Our target is the protein component of ribonuclease P from Propionibacteriales, part of the enzyme that trims precursor tRNA. The site consists mostly of loops, with neighbouring helices and a little strand.

Here is the target: MLPGPRRLKRPSDFGTTVRRGSRAATPTVVVHVGRSNLQDPPEFTRVGFVVSKKVGNAVTRNRVKRRLRHLASDLASPFVTDVVVRALPAAASEPQRLGDDLRDAWSRAFTKAASC

And here is the starting binder, a nanobody, numbered sequentially along its chain: EVQLLESGGGEVQPGGSLRLSCAASGFTFSSYMMSWYRQAPGKQREWVSTIFDDGTTYYAESVKGRFTISRDNAKNTLYLQMSSLRAEDTAVYYCAKMVKLPGYYGTSIDSWGQGTLVTVKP

In silico complex, binder last:
Amino acid sequence: MLPGPRRLKRPSDFGTTVRRGSRAATPTVVVHVGRSNLQDPPEFTRVGFVVSKKVGNAVTRNRVKRRLRHLASDLASPFVTDVVVRALPAAASEPQRLGDDLRDAWSRAFTKAASC
Amino acid sequence: EVQLLESGGGEVQPGGSLRLSCAASGFTFSSYMMSWYRQAPGKQREWVSTIFDDGTTYYAESVKGRFTISRDNAKNTLYLQMSSLRAEDTAVYYCAKMVKLPGYYGTSIDSWGQGTLVTVKP
């Protein structure tokens, strides 16, 4: 059993991943993937989920976040890094698209990050 | 017990080639993603390449076109064919078993080998 943080928690870690990471977007989500050579690299990938108030009320935002966490738990990555997953308003209105959109954005963002 | 044993390192001239091997035991090799990492003196560990269990490969930009990762599941062996070697490729190269753990995101490093030294002479 590997205890430890599975999620990004610090605002500075979110900012670094968004500013310096590789980005891929779909209609329902945007994924940012950190560099493969991070300073102080973690032992396992950490993911931050961002669901702004523009997505809906608290019940809706929590539901979107829970769905994204579940979908992201199945995704593998070619290297260990930090990732930010940002929900767009369509994540709430078209939830049937989330799985494919997340997989697509995740894959494309990691491919871009490997090339940097 | 998972064991990973790298071999094939040595000294080489710039522009030269080497093939690294990693003998794996203690797990079902064909079921896991495998990676190469490297660490130059005084620097942080750097990702080099990954091969998935389905054979899909990824490379860091610094090695793309010069290094080829491959696996032989019948021999439980991971390979890294290195060509067009440069001084900046000098490092200890590590084989890594990667895992996707339930409840964790993406991929985690499960185990490392002891490393094999590659030295590209100036």

Every structure and binding change we discuss is a computational prediction, and none is measured. Each mutant is compared with the parent sequence, meaning the best design so far.

Incorporating Thr50→Ile + Gly103→Gln is predicted to reduce affinity sharply. In CDR2, Thr50 rests against target Pro78 and hydrogen-bonds to its backbone, a bond isoleucine's side chain cannot make. The mutant docks differently, with Ile50 against target Pro89 and Gln103, in CDR3, grazing target Thr60. Either replacement could be responsible, and we keep the parent sequence.

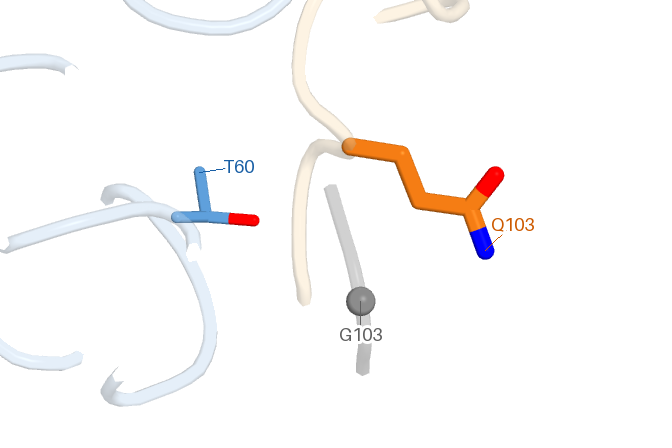
Gly103→Gln near target Thr60, with the old binder laid onto the new pose, the old side chain gray, the new one orange and target residues blue. In every panel, a dashed line is a polar contact in that particular model; the text follows the consensus of the predictions, so the two can differ.

Leu101→Gly + Pro102→Gly, compared with the parent sequence, produces tighter modelled binding. Neither original CDR3 residue holds a steady target contact, and Gly101 only brushes target Ser73. Elsewhere, binder Met33, Phe52 and Trp47 gain packing on target Ala76, Ser77 and Pro78 respectively, although some CDR3 contacts go. Perhaps a more flexible loop lets the binder settle better. We carry both replacements forward.

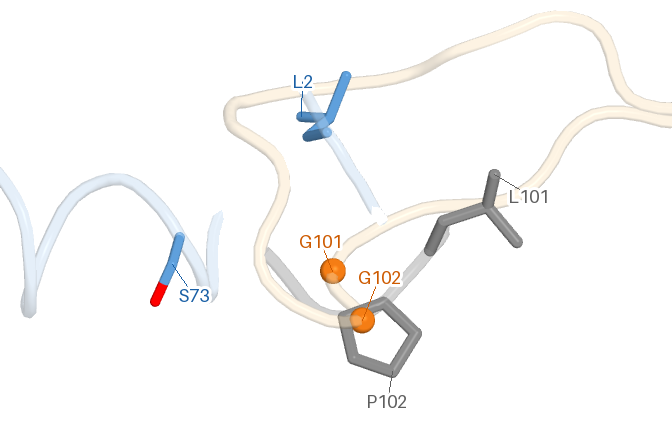
Leu101→Gly + Pro102→Gly, with target Leu2 and Ser73.

Next we have Ser35→Pro + Tyr104→Arg + Thr107→Ile, and predicted affinity worsens. Ile107 keeps backbone bonding to target Thr45, but trades threonine's hydrogen bonds with target Ser77 for packing on Phe79 and Val80. Arg104 only skims target Arg6, where tyrosine packed, and Pro35 loses a faint touch on target Pro78. The missing hydroxyl at 107 is one plausible cause.

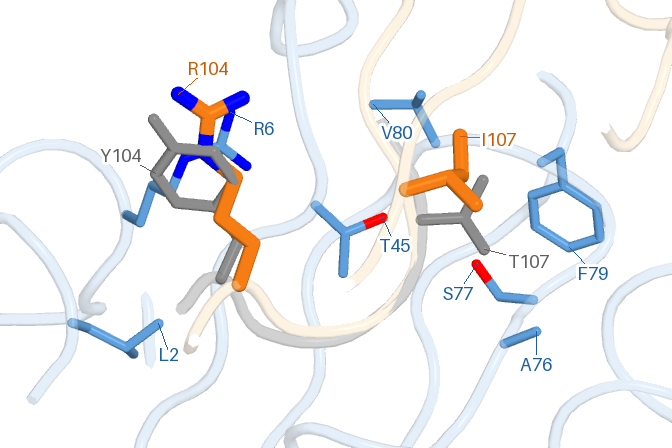
Thr107→Ile + Tyr104→Arg, with target Arg6, Thr45, Ser77, Phe79 and Val80.

All told, the Gly101→Ala + Gly106→Lys + Ile109→Leu mutant is expected to bind more weakly. Gly106 lies lightly against target Thr45 and Leu75, whereas lysine leans on target Phe44 in a shifted pose. Leu109 still meets target Val80 but loses the backbone bond to Glu43, and Ala101 makes no lasting contact. We cannot separate these effects.

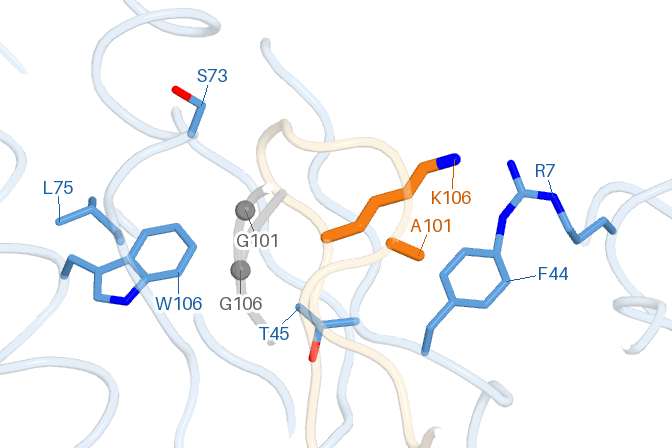
Gly106→Lys + Gly101→Ala, with target Phe44, Thr45, Ser73 and Leu75.

Carrying Tyr105→Arg, the nanobody is predicted to be a stronger binder than the parent sequence. Tyr105 lies against target Val47, Phe49, Arg69, Ala72 and Ser73. Arginine goes instead to target Phe44, whose aromatic ring may suit its long, positively charged side chain. Binder Tyr104 takes over part of the vacated patch, so the gain may reflect the whole rearrangement. We keep Arg105.

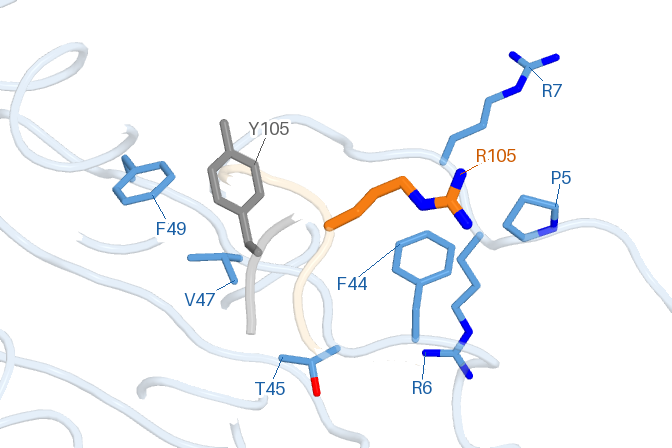
Tyr105→Arg, with target Phe44, Val47 and Phe49.

Against the parent sequence, the Asp54→Ser mutant roughly ties on computed affinity. Neither side chain at this CDR2 position engages the target steadily, which probably explains why removing the charge matters so little. Asp54 stays.

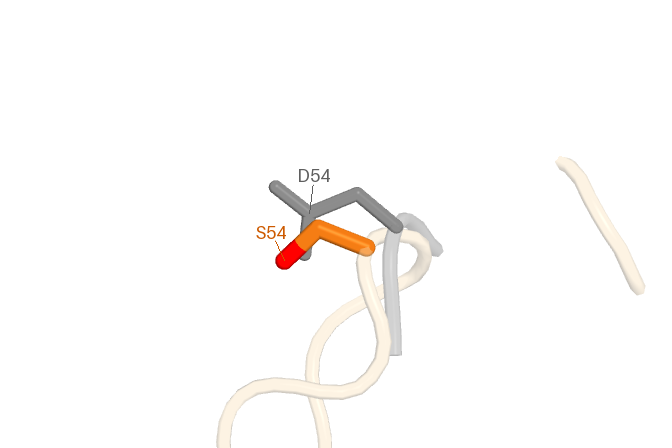
Asp54→Ser, with no target residue close enough to draw.

Incorporating Tyr104→Gln + Gly106→Tyr + Thr107→Leu greatly reduces predicted affinity. Gln104 gives up tyrosine's contacts with target Val47, Phe49 and Arg69. Tyr106 finds packing that includes target Trp106, but loses the backbone bond glycine now makes with target Thr45. Leu107 touches target Ser77 without hydrogen-bonding to it. The added packing apparently cannot repay these losses.

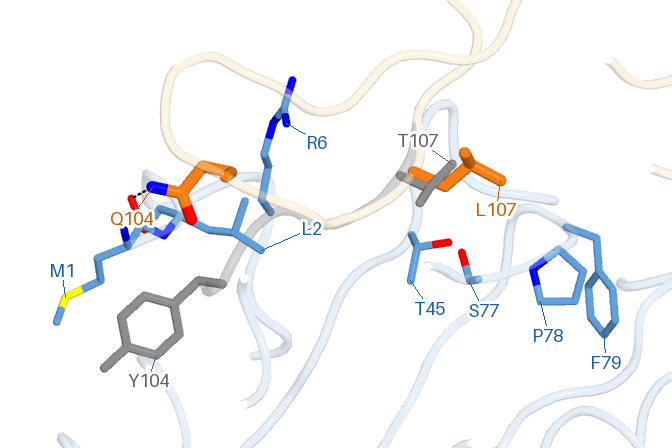
Tyr104→Gln + Thr107→Leu near target Arg6, Thr45, Ser77 and Phe79, with the old binder laid onto the new pose.

Tyr58→Gly in the binder produces much looser modelled binding than the parent sequence. This CDR2 tyrosine sits against target Pro78, and aromatic rings generally pair well with proline. Removing the ring may undermine that support, but the mutant cannot be placed reliably, so its contacts are unknown.

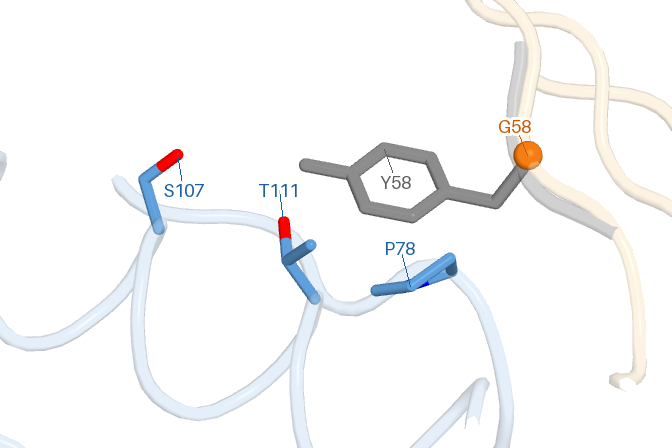
Tyr58→Gly laid onto the earlier design's pose, with target Pro78, Ser107 and Thr111.

Now take Tyr58→Met + Arg105→Val: computed affinity worsens. Methionine still reaches target Pro78, though without a ring, and Val105 leaves target Phe44 for Val47 and Ala72. Binder Met33 and Phe52 also lose their packing on target Ala76, while contacts appear elsewhere. Either replacement could carry the cost.

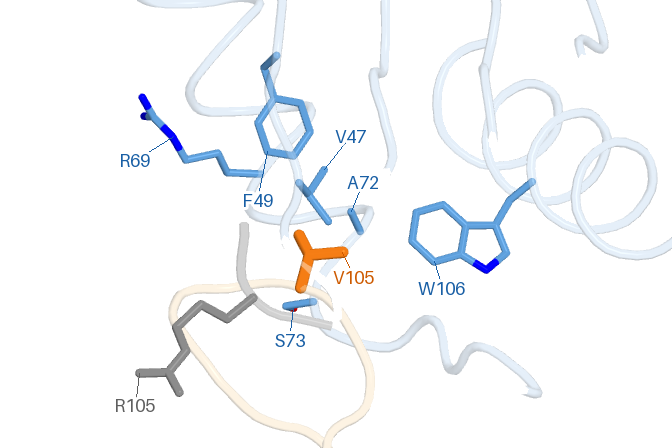
Arg105→Val near target Val47, Phe49 and Ala72, with the old binder laid onto the new pose.

Overall, the Arg105→Tyr + Thr107→Glu mutant is predicted to bind far more weakly. Position 105 moves from target Phe44 to Arg6, Arg7 and Val47, and binder Tyr104 loses its backbone bond to that valine. Glu107 retains hydrogen bonds to target Thr45 and Ser77, but packs against Ala76 instead. Undoing the earlier gain probably contributes, although the contacts do not explain so large a drop.

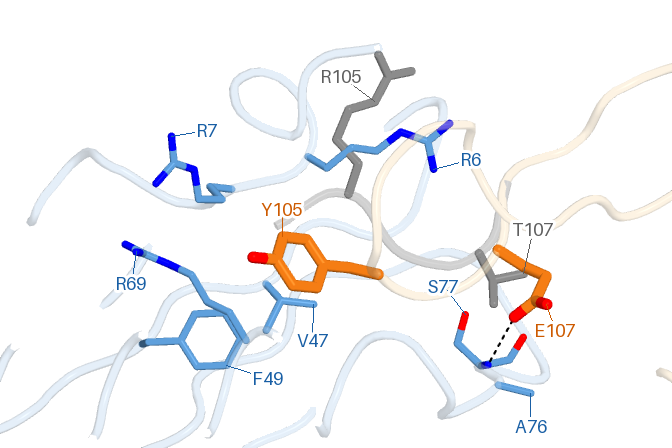
Thr107→Glu + Arg105→Tyr, with target Arg6, Arg7, Val47, Ala76 and Ser77.

Carrying Met33→Asn + Tyr104→Gly + Asp110→Gly, the nanobody is expected to bind more strongly than the parent sequence. Yet Gly104 abandons target Val47, Phe49 and Arg69, and Asn33, in CDR1, only grazes target Ala76, where methionine packed. Position 110 has no steady contact before or after. In return, target Ser77 gains packing from binder Phe52 and a hydrogen bond from binder Thr107. The loop may fit better there, though we cannot credit any single replacement. All three go forward.

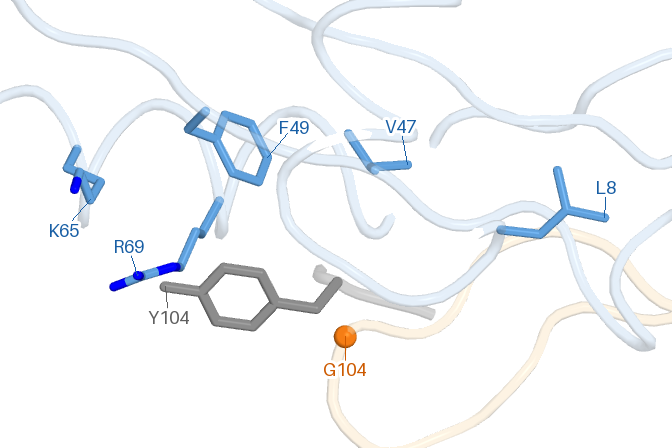
Tyr104→Gly, with target Val47, Phe49 and Arg69.

Against this new parent sequence, the Thr107→Gln mutant loses heavily on predicted affinity. Glutamine keeps backbone pairing with target Thr45 and lies against Ala76 and Ser77, but the hydrogen bonds to that serine disappear. Polarity alone seems insufficient, and threonine's short reach probably puts its hydroxyl just where it is useful.

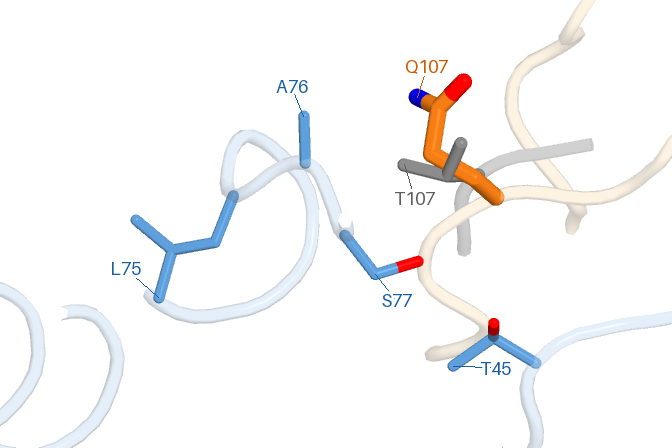
Thr107→Gln, with target Thr45, Leu75, Ala76 and Ser77.

Incorporating Gly106→Leu is expected to cut affinity steeply. Leucine adds packing on target Thr45, Val47, Ser73 and Trp106, but loses glycine's backbone bond to Thr45. Since this replacement comes alone, it suggests that a bulky side chain here keeps the loop from lying close against the target's strand.

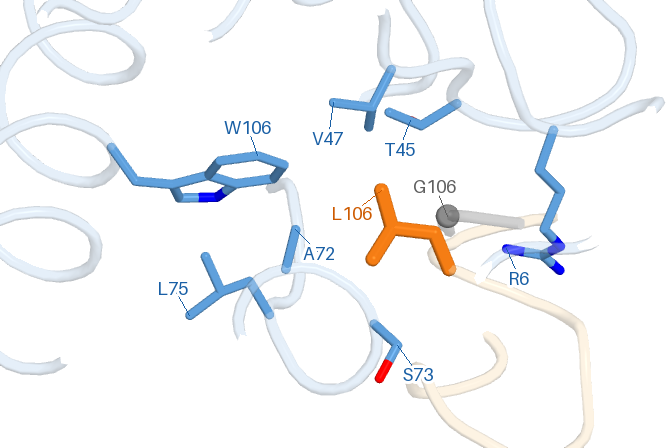
Gly106→Leu, with target Thr45, Val47, Ser73 and Trp106.

Arg105→Asn + Gly106→Tyr, compared with the parent sequence, produces far looser computed binding. Asn105 loses arginine's hold on target Phe44 and merely brushes Ser73. Tyr106, like leucine, exchanges the backbone bond to target Thr45 for side-chain packing. That fits a preference for glycine, though both replacements may hurt.

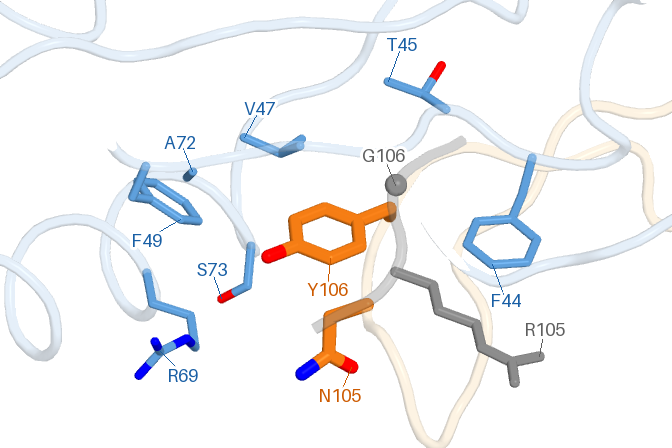
Gly106→Tyr + Arg105→Asn, with target Phe44, Thr45, Val47, Ala72 and Ser73.

We turn to Thr107→Tyr, and predicted affinity falls. Tyrosine preserves backbone pairing with target Thr45 and rests on Leu75 and Ala76, but loses the hydrogen bonds to Ser77. Binder Lys100 gains a salt bridge with target Asp74, which might explain why the penalty is smaller than with glutamine.

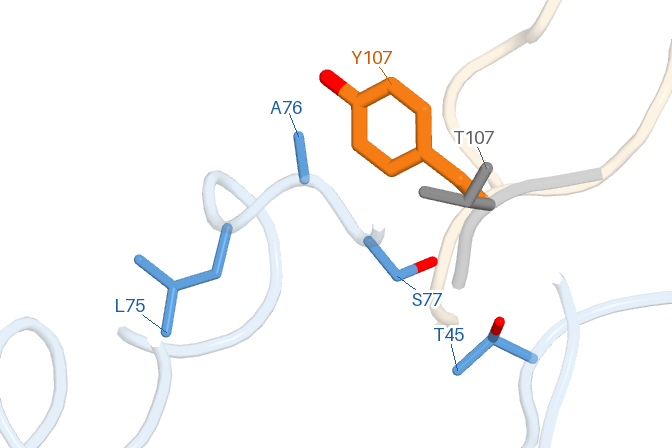
Thr107→Tyr, with target Thr45, Leu75, Ala76 and Ser77.

All told, the Ser35→Thr + Thr50→Val mutant is modelled to bind more weakly. Valine resembles threonine in shape and still meets target Pro78, but has no hydroxyl to bond with its backbone. Thr35 loses serine's light touch on the same proline, and binder Phe52 comes off target Ser77. The lost hydrogen bond is a likely cause, though it is not isolated here.

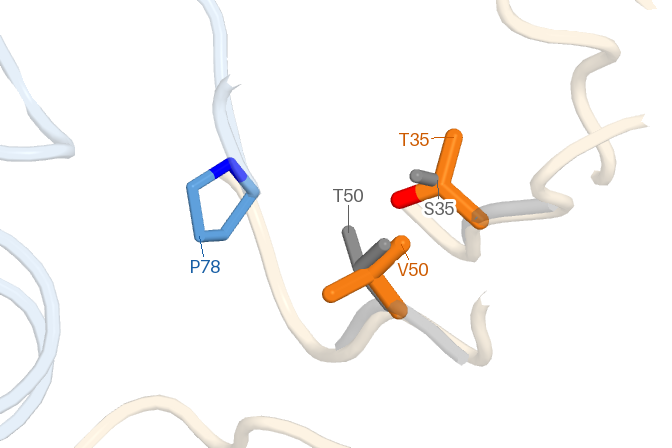
Thr50→Val + Ser35→Thr, with target Pro78.

Our best design therefore carries Met33→Asn + Leu101→Gly + Pro102→Gly + Tyr104→Gly + Tyr105→Arg + Asp110→Gly. It is predicted to bind far better than the starting nanobody, and its interface is modelled with confidence.

Here is its sequence: EVQLLESGGGEVQPGGSLRLSCAASGFTFSSYNMSWYRQAPGKQREWVSTIFDDGTTYYAESVKGRFTISRDNAKNTLYLQMSSLRAEDTAVYYCAKMVKGGGGRGTSIGSWGQGTLVTVKP

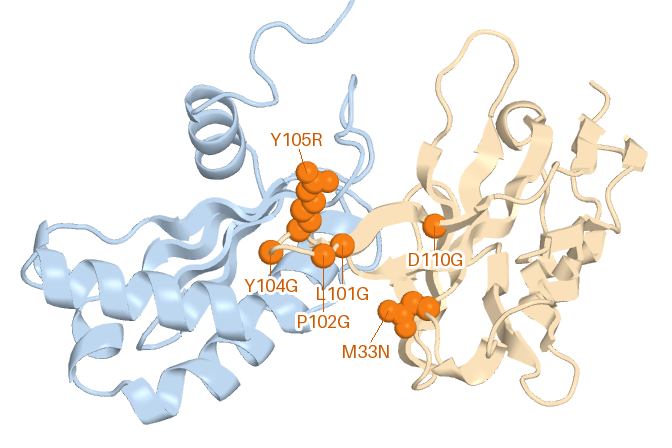
The whole final complex, with the target pale blue, the binder pale orange and side chains that differ from the start as orange spheres.

So what does this target want? The predictions favor surrounding its loop from Ala76 to Phe79 with aromatic side chains, namely binder Trp47, Phe52 and Tyr58, plus a hydroxyl at binder position 50 for the backbone of target Pro78. In CDR3, they favor Arg105 against target Phe44, then Gly106 and Thr107 pairing with the backbone of target Thr45, with the binder's threonine also bonding to target Ser77. Framework Gln44, Glu61 and Lys64 add hydrogen bonds, although these, like Trp47 and Phe52, are never varied.

The predictions also favor a glycine-rich stretch from binder positions 101 to 104, even at the price of some contacts. They argue against stripping the ring from position 58, putting bulk at 106, or giving 107 a larger side chain, whether polar or greasy. At those last two positions, extra packing appears to be a poor substitute for small residues making well-placed hydrogen bonds.